Scientist: The target is a DUF1653 domain-containing protein, with this sequence: MALQRGIYQHYKGQLYQVFHVARHSETEEELVVYQCLYGDYSMWVRPLAMFTETVQLADGQIQPRFKLIQAT

The starting design is a 74-residue minibinder: GLPLPTDDPEAAEEVAREVARVLARDFFGSDDFTVRITPLPPLKPGRLVYRAEFYDRNGNFRRAATIKFARPND

Where do they meet?

Colleague: The binder's third strand pairs with the target's backbone at M43 and V45, while its first helix lies across target residues including F19, H20, H24 and V33. Every structure and outcome here is a model's presumably reasonable guess, not a measurement.

Scientist: The first trial mutates the binder's T to V at position 66. What happens?

Colleague: It is predicted to be deleterious. Both residues, on the third strand, touch target S42 and keep the backbone bond to M43. Elsewhere, binder D26 loses target F19 and binder F69 loses target V45. Threonine's hydroxyl may suit this polar spot better than a methyl.

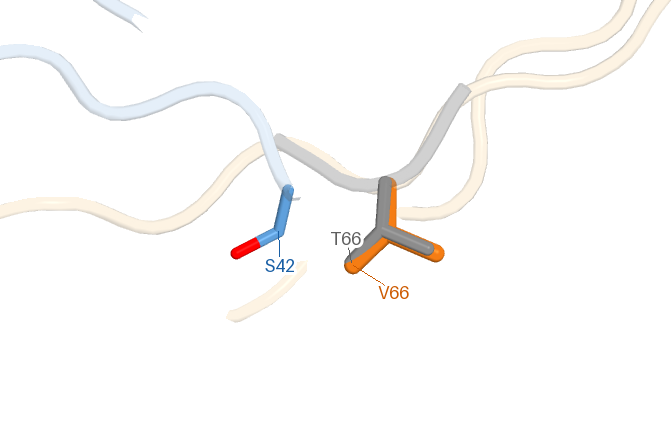
T to V at position 66, with the old side chain gray, the new one orange and target S42 blue. Dashes in these pictures mark polar contacts in a single prediction; a bond that most other predictions lack is treated as absent in the text.

Scientist: And F to P at position 69?

Colleague: That scores far below the starting design. F69 rests against target V45, and with proline the binder cannot be placed reliably. Proline lacks an amide hydrogen and restricts the backbone, so it probably distorts the pairing strand.

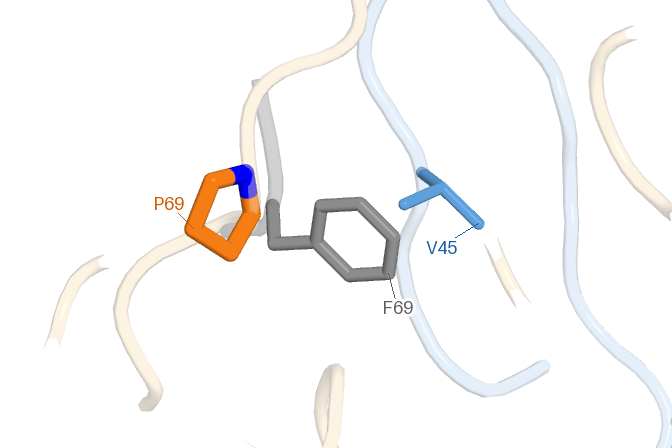
F to P at position 69, with target V45.

Scientist: What about E to Y at position 18, in the first helix?

Colleague: It is expected to be a weaker binder. Glutamate hydrogen-bonds to the side chain and backbone of target S25. Tyrosine instead leans on target A22, apparently a poor exchange for those bonds.

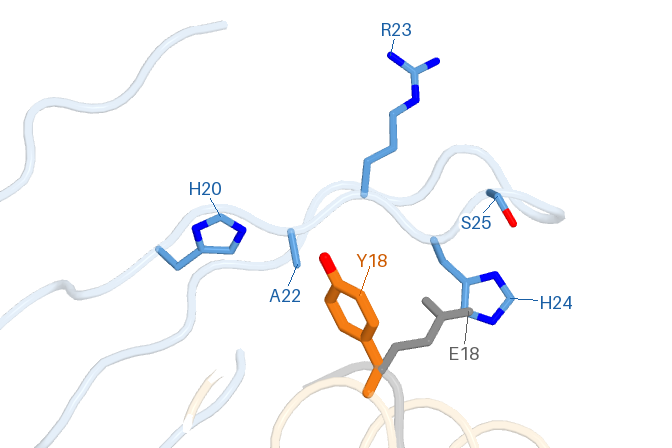
E to Y at position 18, with target A22, H24 and S25.

Scientist: How does A to G at position 70 fare?

Colleague: It is predicted to be strongly deleterious. Just past the third strand, A70 nestles against target W44 and R46 and bonds to the backbone of V45. Glycine leaves no trustworthy arrangement of the complex, perhaps because it removes the methyl and loosens the chain.

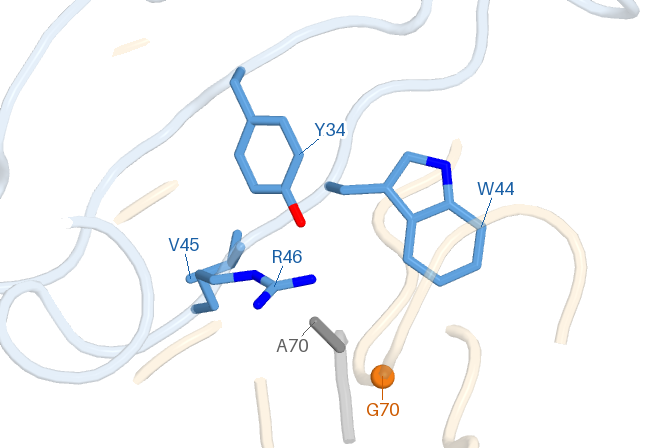
A to G at position 70, with target Y34, W44, V45 and R46.

Scientist: And E to R at position 18?

Colleague: The prediction is neutral. Arginine keeps a hydrogen bond to target S25, though not to its backbone. Binder L4 gains target L31, while binder F69 loses target V45. Taken with tyrosine, this suggests that reaching S25 matters more here than charge.

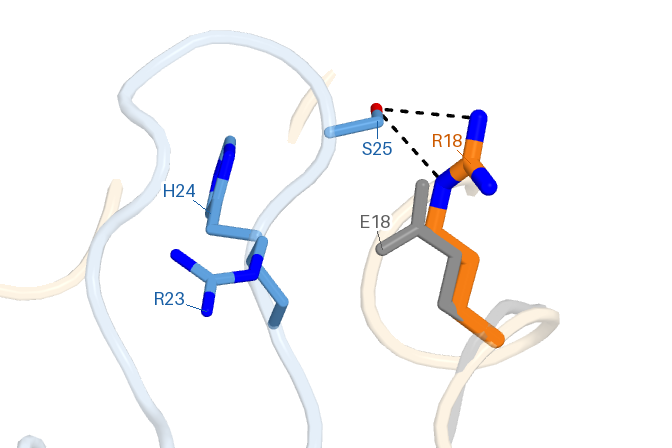
E to R at position 18, with target R23, H24 and S25.

Scientist: What does L to P at position 2 do?

Colleague: It scores above the start and is carried forward as the best design so far. In this loop, a backbone hydrogen bond to target E29 gives way to proline packing against it. Binder P72 gains a backbone bond to target R65, although binder E18 loses a bond to target S25 and binder E14 nears the like-charged target E26. Proline may help by stiffening the loop.

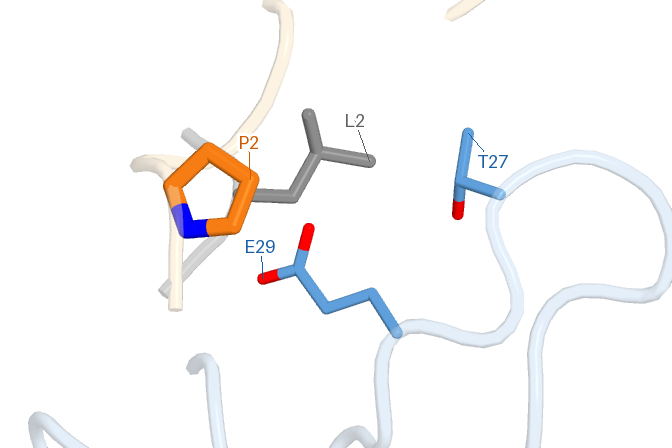
L to P at position 2, with target T27 and E29.

Scientist: On that design, what about D to G at position 26?

Colleague: A much weaker binder is expected. D26, in the first helix, touches target F19, whereas glycine makes no lasting contact. Binder L23 also loses target V33, and binder L4 shifts from target V45 to M50. Glycine probably costs both packing and helix stability.

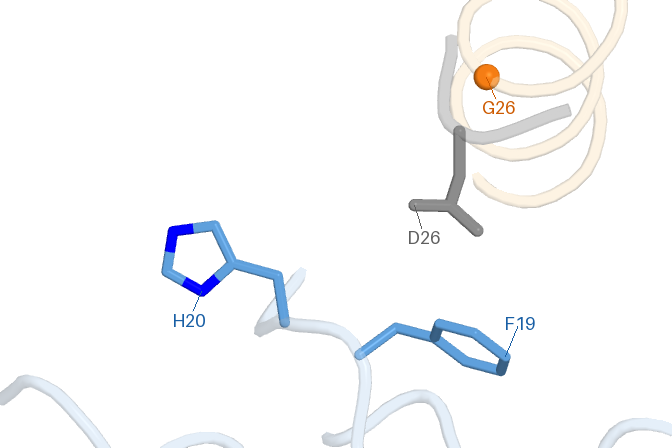
D to G at position 26, with target F19 and H20.

Scientist: And R to F at position 47?

Colleague: It scores far below the best design so far. Either loop residue lies against target W44, so the local contact doesn't explain the drop. Farther off, binder F69 loses target V45 and binder P72 loses its bond to target R65, though binder E18 regains its bond to target S25.

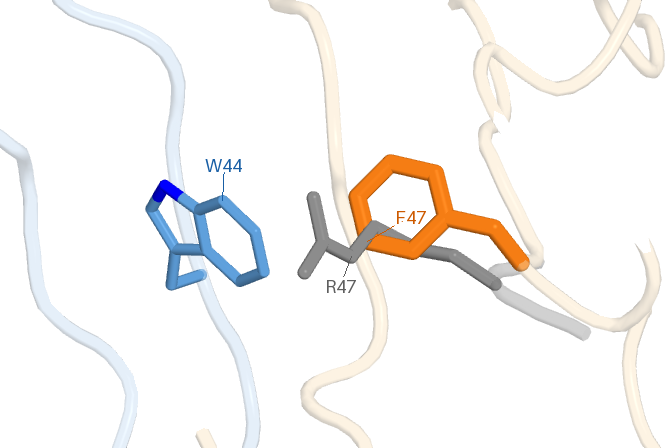
R to F at position 47, with target W44.

Scientist: How does T to V at position 66 do with the binder's P2 present?

Colleague: Here it is predicted to be strongly deleterious. Valine again keeps the contacts with target S42 and M43, and again binder D26 and F69 lose their packing. Valine generally suits strands, but that apparently cannot make up for the hydroxyl.

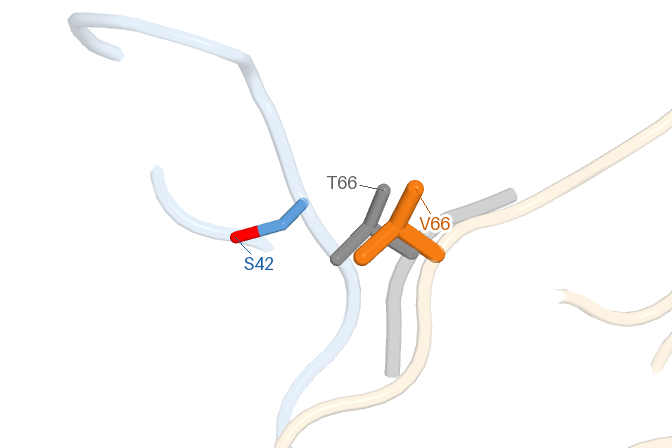
T to V at position 66, with target S42.

Scientist: What of K to H at position 68, on the same strand?

Colleague: That is expected to bind much more weakly. Lysine forms a salt bridge with target D40 and a hydrogen bond with S42. Histidine retains the backbone pairing and the contact with target W44, but loses both polar links, probably because it is shorter and mostly uncharged.

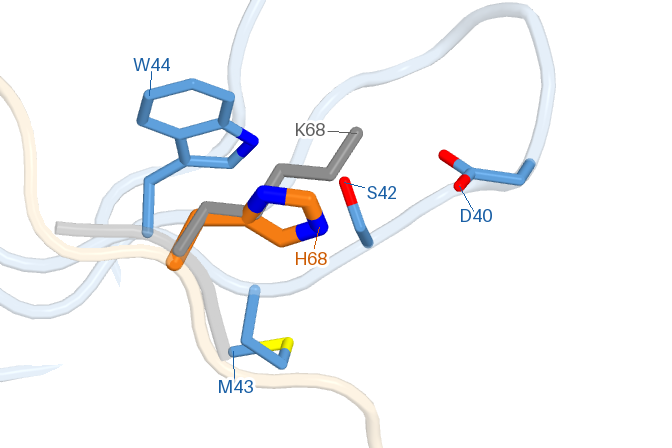
K to H at position 68, with target D40, S42, M43 and W44.

Scientist: And K to M at position 68?

Colleague: It too scores far below the best design so far. Methionine keeps the strand pairing and touches target W44, yet gives up D40 and S42. Since it is long and flexible like lysine, the charged tip seems to be what counts.

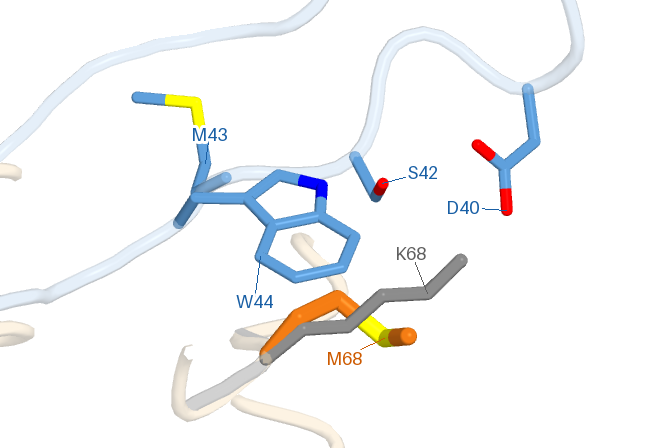
K to M at position 68, with target D40, S42, M43 and W44.

Scientist: What about D to E at position 26?

Colleague: This mutation is predicted to be strongly beneficial, and joins P2 in the best design so far. Aspartate has a salt bridge to target R5 in the starting design, but only touches F19 once the proline is present. Glutamate does both, probably thanks to its extra methylene. The helix also packs more widely, with binder V15, V22 and L23 gaining target L31, V33 and F19, respectively.

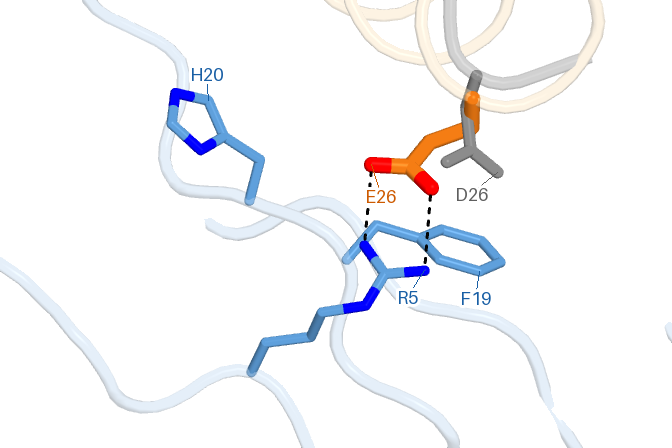
D to E at position 26, with target R5, F19 and H20.

Scientist: And N to G at position 73?

Colleague: It scores about level, so asparagine stays. Both residues only graze target Y11 and R65 from the binder's tail. Binder P72 loses its bond to R65 and binder V22 loses target A22, at no evident cost.

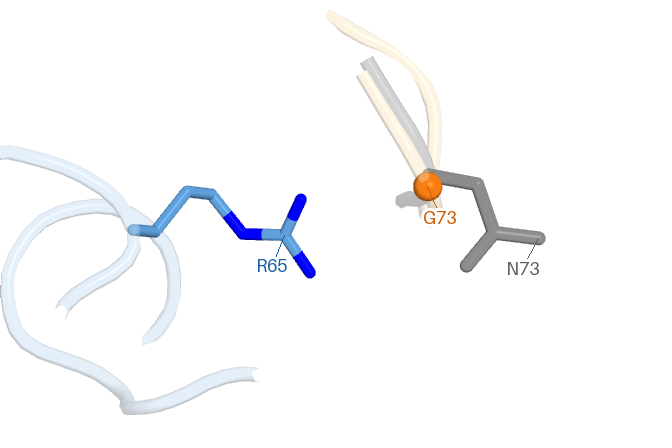
N to G at position 73, with target R65.

Scientist: How does T to W at position 6 turn out?

Colleague: It is predicted to be deleterious. This loop threonine has no consistent contact, while tryptophan reaches target L31, V45, R46 and P47. Some other contacts appear too, but binder P2, L4 and V15 lose target E29, V45 and L31, respectively. The large ring may displace neighbours that already cover this surface.

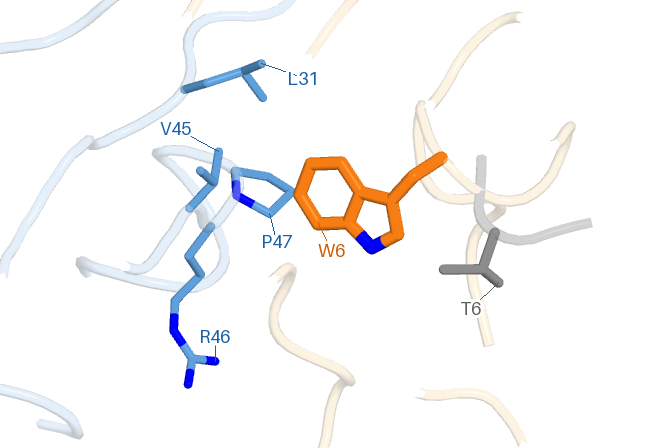
T to W at position 6, with target L31, V45, R46 and P47.

Scientist: And A to M at position 70?

Colleague: That scores far below the best design so far. Alanine fits against target W44 and R46, but methionine yields no dependable binding geometry. There is probably too little room for it.

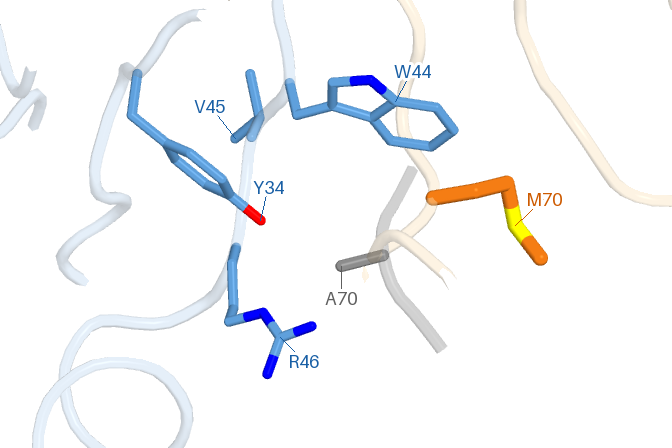
A to M at position 70, with target Y34, W44, V45 and R46.

Scientist: What comes of A to V at position 65?

Colleague: It is predicted to be neutral and isn't kept. On the third strand, alanine only brushes target M43, while valine sits against it. The added contact brings no apparent advantage.

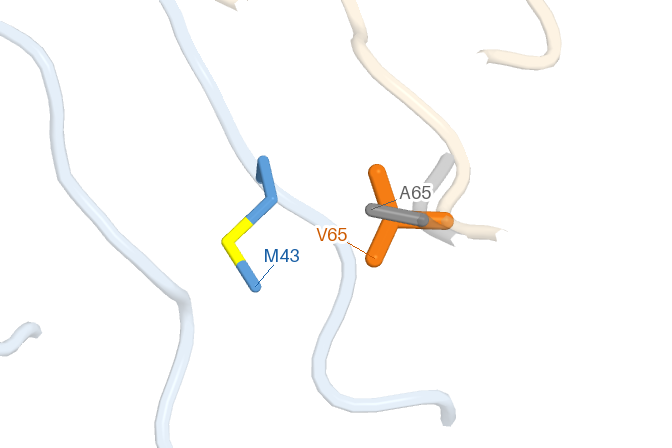
A to V at position 65, with target M43.

Scientist: And L to K at position 23?

Colleague: It is expected to be a much weaker binder. From the first helix, leucine covers target F19, V33 and M43, of which lysine keeps only M43. Binder L4 and V19 also lose target V45. A charge is probably unwelcome in this hydrophobic patch.

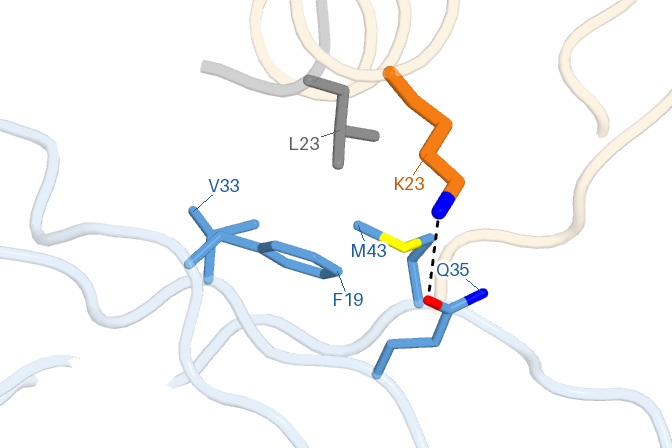
L to K at position 23, with target F19, V33, Q35 and M43.

Scientist: What about A to L at position 70?

Colleague: The prediction is strongly deleterious. Leucine still touches target W44 and R46, but the backbone bond to V45 disappears, and binder L4, V22 and L23 lose some packing. Its bulk may push the backbones apart. Given glycine and methionine too, this spot seems sized for a methyl.

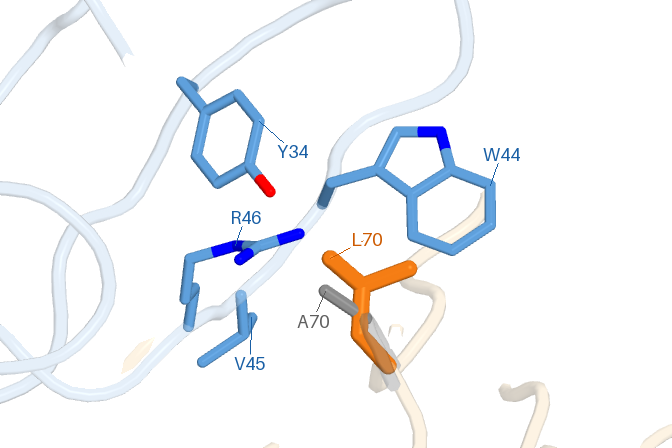
A to L at position 70, with target Y34, W44, V45 and R46.

Scientist: Which design is best overall?

Colleague: The one combining L to P at position 2 with D to E at position 26. It scores far above the start, with a confidently predicted interface. Its sequence is: GPPLPTDDPEAAEEVAREVARVLAREFFGSDDFTVRITPLPPLKPGRLVYRAEFYDRNGNFRRAATIKFARPND

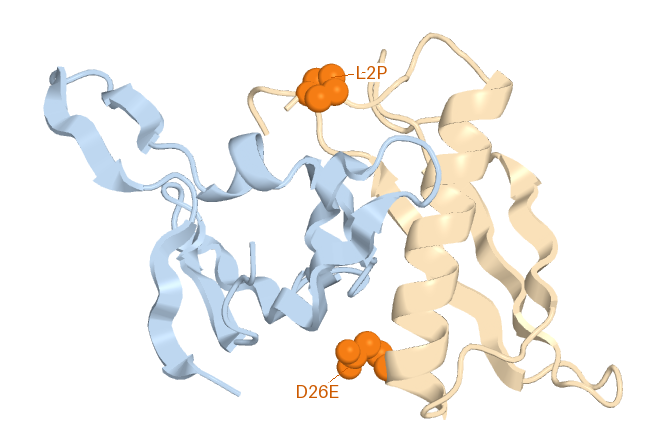
The whole final complex, with the target pale blue, the binder pale orange and its changed side chains, P2 and E26, as orange spheres.

Scientist: So what does this target want from a binder?

Colleague: The predictions favor a strand paired with target M43 and V45, with threonine at binder position 66, lysine at 68 to reach target D40 and S42, and alanine just beyond at 70. On the helix, they favor leucine at 23 for the hydrophobic patch, glutamate at 26 to reach target R5, and a side chain at 18 that hydrogen-bonds to target S25. In the loops, they prefer proline to leucine at 2 and arginine to phenylalanine at 47.

They disfavor valine at binder position 66, losing the charge at 68, proline at 69, glycine at 26 or 70, lysine at 23, and added bulk at 70 or tryptophan at 6.